Substitutions in a minibinder against a Negativibacillus nucleotidyltransferase family protein

The target was a nucleotidyltransferase family protein from Negativibacillus.

Target sequence: MNKQPFLSAIVMACGKGRRFGGNKLTALLDGKELIRYTLDALPAHRFGEILVVTCHPEVMELVSQYPAPFRCIRTDDEQGEQDSTIRCGVRELSLQSEGCLFVAADQPLKLTSSLEQQVDTFVECWQRGEECFVALSFAGKKGNPVFFPKSSYPQLAALLPGQTGSTVLKAHPEQLVLSPAQHPWEMADVDRPEDLLELERIVQENICRNIL

Starting binder sequence: SREREFRRRLGAGDPRVQRHFSQQSPEQLRAFLEAFARGAARPGDSPAVRRVRAAARELYAELRREQ

Predicted starting complex, target first:
């Protein structure tokens, strides 16, 4: 039996959303809070910890309803900048962590099966002793979420203002592996209220069995 | 109320759209109205999004005239 790494996930949940009349992450998509789609899609049994990093009390309350391995990390950065959110999450990682999936909370339609495959790809790389970054992709275009190997944690912890996880990823292009999503709408984010209406159509038509 | 009228007009003729707006808080509804009315149309917008934008633009213009 091959050894298995302790895996972490960090859910980046500090985004505002003034166009939504409040917190975007608790806006309703087909009657369900947007962030719940993201959390429910994660294959939680594959992770030793899932850290939801947020500055929003309403997100903290929602996460408190989730069982282990979910837990909430409060960030002090009221502006919700990505560099600050990443540093906050990385600081809280278990010392056992061998890889971390960085998840955008506003991309609700990931299929659990696509995420399971992404985990498998990272684990296979890790078992070969390789330092891989594994990004979910569609039609060859990388997106989120992205697995970061433990060797990259110091760079993530040292992000400067205005830098992101992409800054670290681009420094190691030969280590990037793409894991394909099954559908283009898995890559969709919610940035505008129109996006909620468009994604509800997808949810209602053919997808509710696959979003579980 | 005005919120009830907004929900009815934004969702007219489409039960899926009507359900969407019936679940919004008053603050979310007003933000959505403004965003739809002021937002640029995109080539990939569905017929539902295009119809809602048209209704939102009418409602937003009415609100501005009342001020």
């Amino acid at each position: 039996m091959n050894k298995q790494p302790f895996l972490s996930a960090i859910v980046m949940a500090c985004g505002k959303g003034r166009r939504f009349g409040g917190n975007k992450l608790t806006a309703l998509l087909d009657g369900k809070e947007l962030i719940r789609y993201t959390l429910d899609a994660l294959p939680a049994h594959r992770f030793g910890e899932i850290l939801v990093v947020t500055c929003h009390p309403e997100v903290m309350e929602l996460v408190s309803q989730y069982p282990a391995p979910f837990r909430c990390i409060r960030t002090d950065d009221e502006q919700g900048e990505q560099d600050s959110t990443i540093r906050c999450g990385v600081r809280e990682l278990s010392l056992q962590s061998e890889g971390c999936l960085f998840v955008a909370a506003d991309q609700p339609l990931k299929l659990t099966s696509s995420l399971e495959q992404q985990v498998d790809t990272f684990v296979e790389c890790w078992q070969r002793g390789e330092e891989c970054f594994v990004a979910l992709s569609f039609a060859g275009k990388k997106g989120n979420p992205v697995f970061f190997p433990k060797s990259s944690y110091p760079q993530l912890a040292a992000l400067l203002p205005g830098q992101t996880g992409s800054t670290v990823l681009k420094a190691h292009p030969e280590q990037l592996v793409l894991s394909p999503a099954q559908h283009p709408w898995e890559m969709a984010d919610v940035d505008r209220p129109e996006d909620l209406l468009e994604l509800e159509r997808i949810v209602q038509e053919n997808i509710c069995r696959n979003i579980l | 109320s005005r919120e009830r009228e907004f929900r009815r007009r934004l969702g007219a003729g489409d039960p899926r759209v009507q359900r969407h707006f019936s679940q919004q808080s008053p603050e979310q509804l007003r933000a959505f109205l403004e965003a739809f009315a002021r937002g640029a149309a995109r080539p990939g917008d569905s017929p539902a999004v295009r119809r809602v934008r048209a209704a939102a633009r009418e409602l937003y213009a009415e609100l501005r005239r009342e001020q």

All structures and binding outcomes described here were predicted by computation, and none was measured.

(1) With R53K, the predicted association of the binder with the target seemed to deteriorate. The substitution, in the binder's fourth helix, kept the positive charge but exchanged a branched guanidinium group for an amine with fewer ways to form hydrogen bonds. Neither binder could be placed reliably on the target, so no contact explained the difference. The starting design remained the parent sequence, the best so far and the basis for the next mutant.

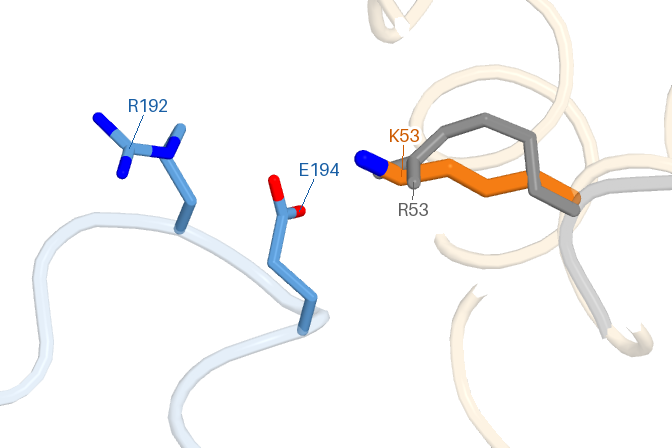
The binder's R53K substitution, with the old side chain in gray, the new one in orange, and target residues R192 and E194 in blue. In every panel, a dashed line is a polar contact in that particular model; some don't hold up in repeat predictions, and the text doesn't count them.

(2) The pair A40K and R42L was judged a loss for predicted binding. Both lay in the loop between the binder's third and fourth helices, where they shifted a positive charge along the chain and added a hydrophobic side chain. The binding mode was uncertain before and after, and the two effects could not be separated. Neither substitution was kept.

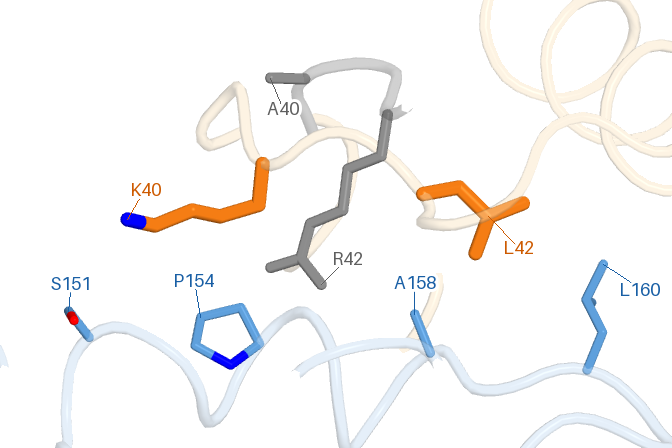
R42L and A40K, with the old binder laid onto the new pose and target residues S151, P154, A158 and L160 drawn.

(3) Upon substitution with R42D and S46N, the complex was predicted to form less readily. In the same binder loop, one change reversed a charge and the other replaced a small hydroxyl group with a larger amide. Again there was no dependable arrangement from which to read a cause, and the parent sequence stood.

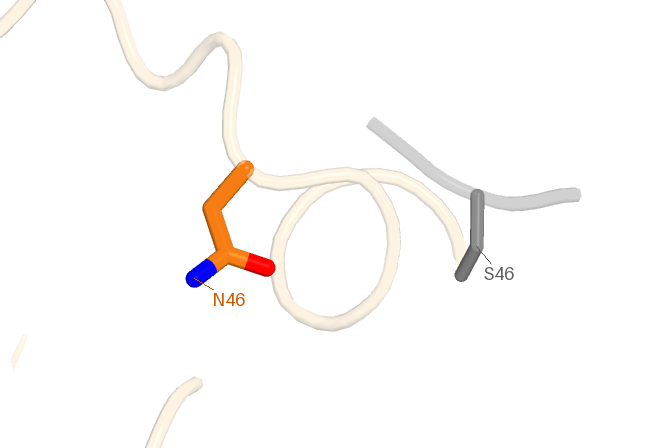
S46N, with the old binder laid onto the new pose and no target residue near enough to be drawn.

(4) With A31L, the modelled association seemed to hold at about the same level. Leucine offered more hydrophobic surface on the binder's third helix, but the mutant, like its parent, found no well-defined position on the target. Alanine was retained.

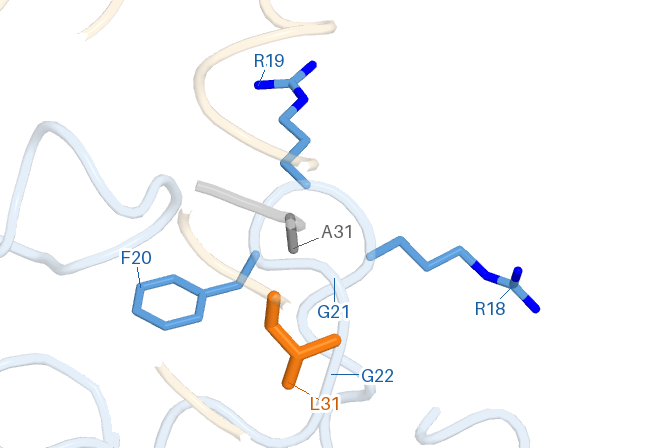
A31L, shown with target residues R18, R19, F20, G21 and G22.

(5) F36M counted as a gain for predicted binding. Where the phenylalanine version had lacked a settled binding mode, this mutant had one, in which M36 of the binder's third helix rested against target E194. The flexible methionine may have fitted more easily along the aliphatic part of that glutamate in this sequence, although without a reliable earlier structure there was no evidence that the ring had clashed. The mutant became the parent sequence.

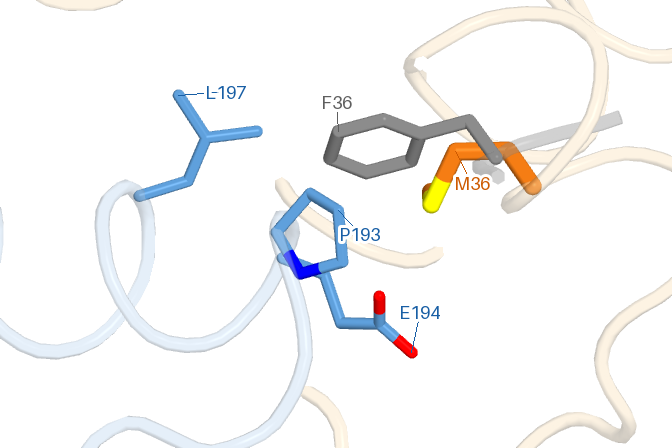
F36M, shown with target residues P193, E194 and L197.

(6) Upon introduction of Q23I, the complex was expected to form far less readily. Q23, in the binder's second helix, had lain against target L28, whereas the isoleucine mutant could no longer be positioned with confidence. A hydrophobic side chain would ordinarily suit a leucine neighbour, so the old contact did not account for the size of the loss. The parent sequence kept its glutamine.

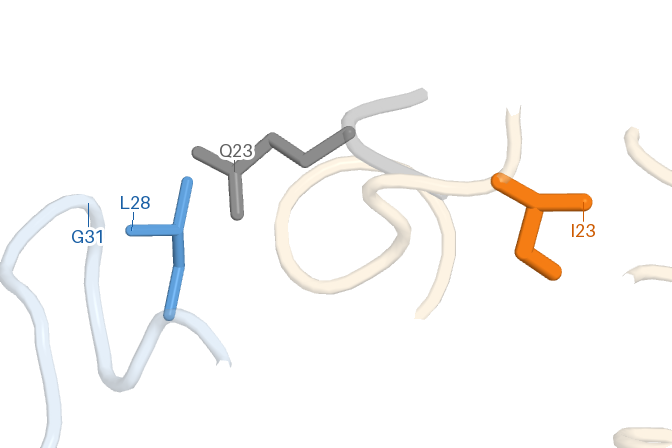
Q23I, laid onto the earlier design's pose, with target residues L28 and G31.

(7) With Q28R, the computed association seemed to improve greatly. The glutamine, in the binder's third helix, had only grazed target F20 and G21. Arginine formed hydrogen bonds to the backbone of target F20 and N23, bonded to T26 as well, and packed against A27. Its length and its several hydrogen-bond donors probably suited this target loop, since backbone carbonyls can receive a guanidinium group even where no acidic side chain is available. Elsewhere, binder F32 exchanged its contact with target L197 for contacts with F20 and L196, and binder Q23 traded its packing against target L28 for a hydrogen bond to the backbone of G31. Q28R was carried forward with F36M.

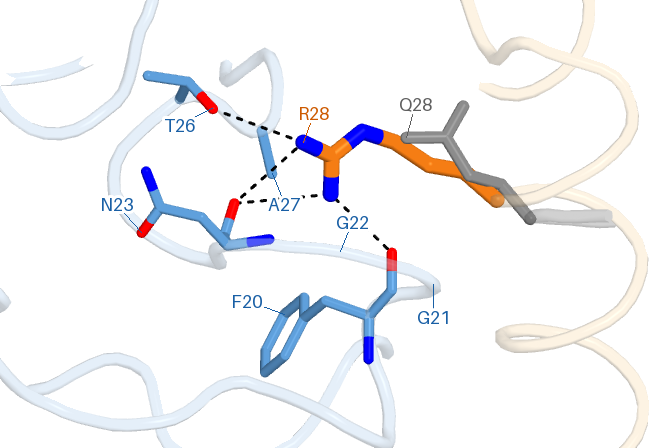
Q28R, shown with target residues F20, G21, G22, N23, T26 and A27.

(8) M36F and A40P together amounted to a gain for modelled binding. The restored phenylalanine in the third helix kept the methionine's contacts with target E194 and L197 and also reached P193. In the following loop, binder A40 had made a backbone hydrogen bond to target R192, which the proline merely brushed. Binder D45 now formed a salt bridge with that arginine and no longer lay close to the like charge of target E198. Binder Q23 regained its packing against target L28, and binder Q24 bonded to that leucine's backbone. Lost in exchange were a salt bridge from binder R42 to target D195 and a backbone hydrogen bond from binder S46 to target E198. Proline may have restrained the loop in a useful shape, but neither substitution was tested alone in this background. Both entered the parent sequence, which showed that methionine was not essential at position 36.

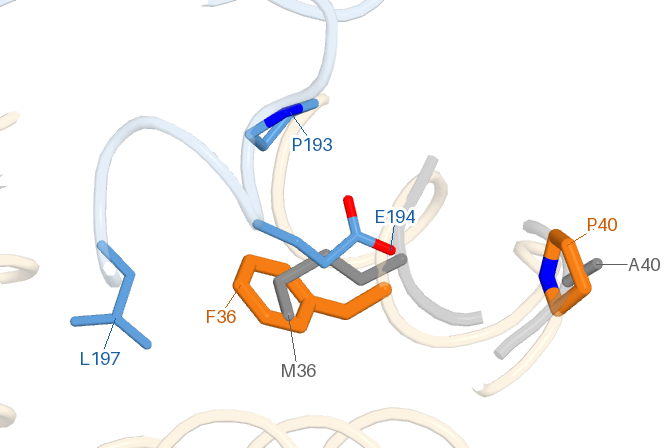
M36F and A40P, shown with target residues P193, E194 and L197.

(9) Upon substitution with Q23I and F36Y, the complex was predicted to form more readily. In the second helix, binder Q23 had been hydrogen-bonded to the backbone of target L28 and G31; isoleucine gave up those bonds, stayed against L28 and added packing with D30. In the third helix, Y36 remained on target P193 and E194 but left L197. Binder S46 recovered its backbone bond to target E198 and binder V49 gained contact with the same glutamate, while binder V52 lost touch with target L197. Q23I had been very costly in mutant 6, so its effect evidently depended on context. Perhaps the bonds since acquired by binder R28 and Q24 held this region in place, or perhaps tyrosine compensated. Both substitutions were carried forward, with the credit undivided.

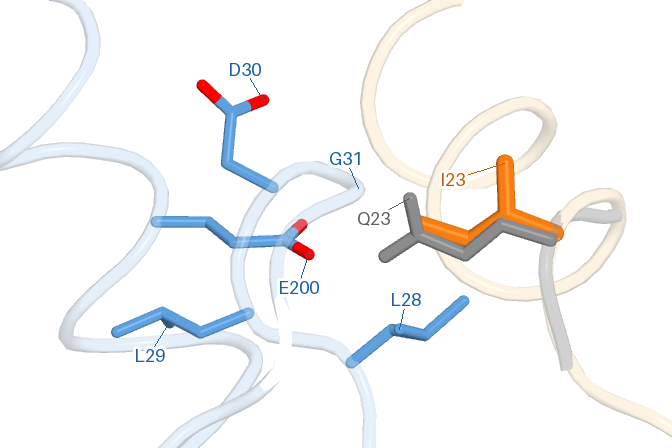
Q23I, shown with target residues L28, L29, D30, G31 and E200.

(10) With Q24K, the predicted association seemed to deteriorate sharply. Q24, in the loop between the binder's second and third helices, had made a hydrogen bond to the backbone of target L28, and the lysine mutant had no trustworthy placement. Lysine can donate hydrogen bonds, but it is longer, is charged and cannot accept them, so the geometry of the neutral amide probably mattered. The substitution was dropped.

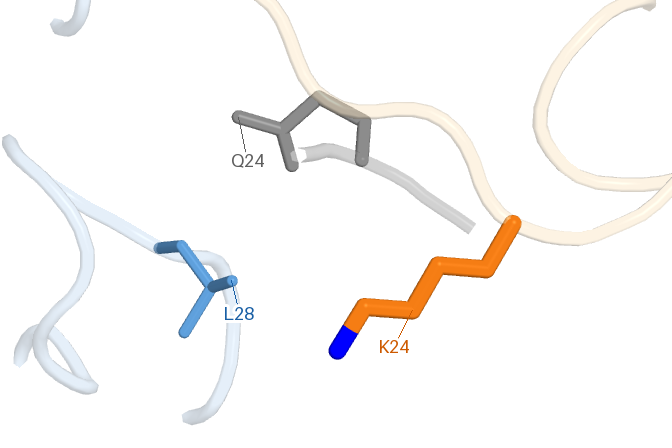
Q24K, laid onto the earlier design's pose, with target residue L28.

(11) The combination of R28K and A48W was judged a large loss for computed binding. Binder R28 had bonded to target F20, N23 and T26, while A48, in the fourth helix, had made only glancing contact with target L197. No clear binding mode survived. A lysine amine may have been unable to span the arginine's partners, or the bulky tryptophan may have crowded the interface; the double mutant did not distinguish the two. The parent sequence was unchanged.

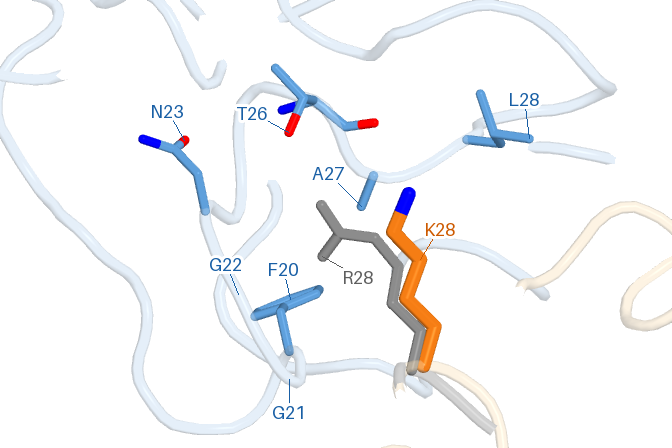
R28K, laid onto the earlier design's pose, with target residues F20, G21, G22, N23, T26, A27 and L28.

(12) Upon introduction of H20Y, the complex was expected to form much less readily. H20, in the binder's second helix, had nestled against target L196, L197 and E200 while forming a hydrogen bond to E200. The mutant could not be seated reliably. Tyrosine also has a polar group, but carries it at the far end of a larger ring, where it probably could not reproduce the histidine's bond without disturbing the packing. Histidine was kept.

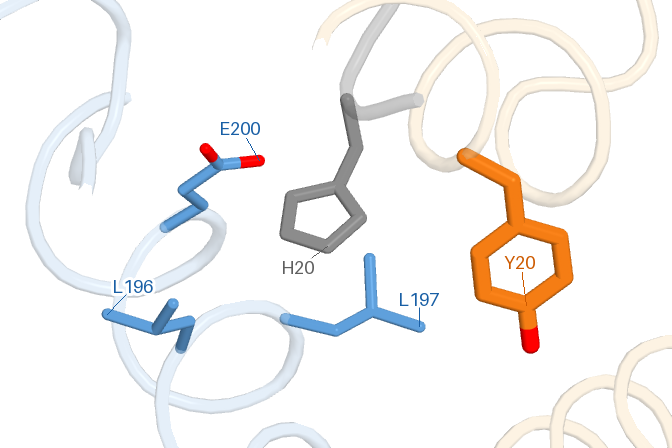
H20Y, laid onto the earlier design's pose, with target residues L196, L197 and E200.

(13) With H20F and R28Q, the modelled association seemed to deteriorate severely. The first substitution removed the group that had bonded to target E200, and the second put back the glutamine that had scarcely reached the target loop around F20. The binder's position became uncertain. Mutant 7 suggested that giving up the arginine was costly, but its share of this loss could not be determined. Neither change was retained.

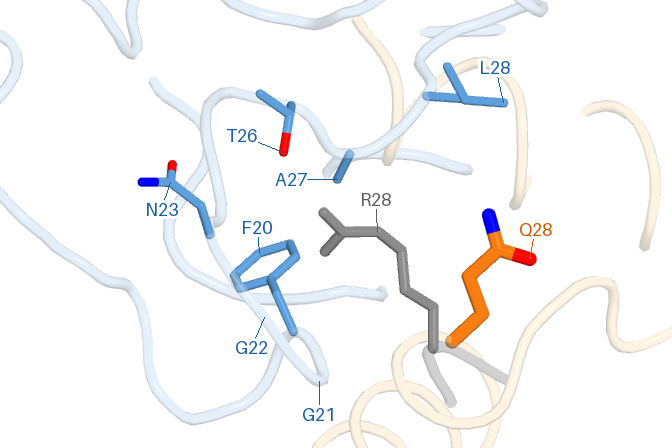
R28Q, laid onto the earlier design's pose, with target residues F20, G21, G22, N23, T26, A27 and L28.

(14) H20F on its own counted as a large loss for predicted binding. Even with binder R28 present, no convincing complex was obtained. Phenylalanine might have suited target L196 and L197, but it offered no hydrogen bond to E200. Together with the tyrosine result, this suggested that the site favored histidine's compact ring, its well-placed nitrogen, or both. The parent sequence again stood.

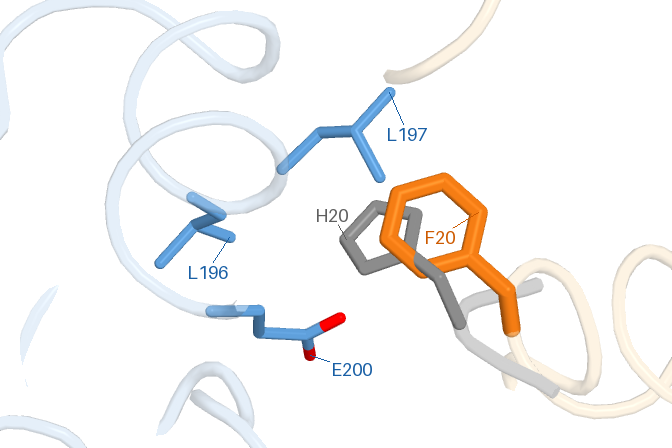
H20F, laid onto the earlier design's pose, with target residues L196, L197 and E200.

(15) Upon substitution with R28H and V49N, the complex was computed to form far less readily. Histidine was probably too short to replace the arginine's bonds to target F20, N23 and T26. V49, in the binder's fourth helix, had lain against target E194, L197 and E198, and asparagine put a polar amide in place of that nonpolar packing. The mutant had no assured binding mode, and either change could have been responsible. Both were discarded.

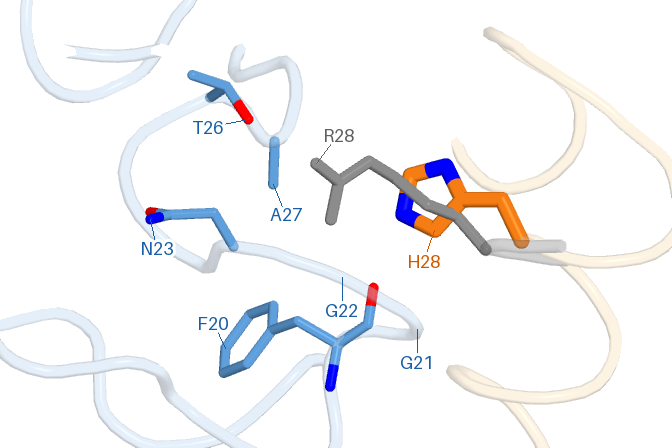
R28H, laid onto the earlier design's pose, with target residues F20, G21, G22, N23, T26 and A27.

The best design overall was mutant 9, which differed from the start by Q23I, Q28R, F36Y and A40P. Its predicted binding was far better than that of the starting binder, and its interface was modelled with confidence.

Final binder sequence: SREREFRRRLGAGDPRVQRHFSIQSPERLRAFLEAYARGPARPGDSPAVRRVRAAARELYAELRREQ

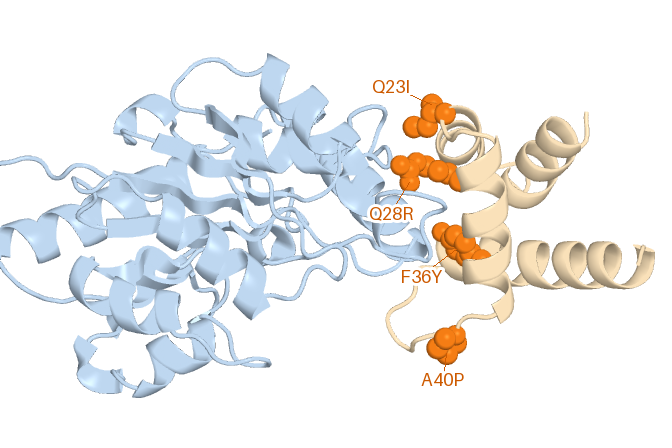
The whole final complex, with the target in pale blue, the binder in pale orange, and the side chains that differ from the start as orange spheres.

The predictions favored a binder that engaged two parts of the target together, the largely looped stretch from R19 to D30 and the largely helical stretch from R192 to R201. Facing the first, they favored side chains able to bond to exposed backbone: arginine at binder position 28 and glutamine at 24, each supported by a single substitution. Beside these, binder I23 packed against target L28 and D30, and binder R19 formed a salt bridge with D30.

Facing the second, the clearest preference was for histidine at binder position 20, which combined packing against leucines with a hydrogen bond to target E200. Binder F32 spanned the two regions by touching target F20, P193 and L196, with the small binder residues A31 and A35 alongside. Position 36 accommodated methionine or an aromatic ring against target E194, depending on the surrounding sequence, and binder V17 and V49 covered target L197. Salt bridges joined binder D45 to target R192 and binder R53 to target E194, although their importance was inferred only from the modelled structure.

The predictions argued against larger aromatic rings at binder position 20, lysine at 24 and glutamine at 28. Lysine and histidine at 28 also fared poorly, though only double mutants tested them. Isoleucine at 23, tyrosine at 36 and proline at 40 were favored only in combination, and the two opposite outcomes involving Q23I cautioned against moving any of them into another background untested.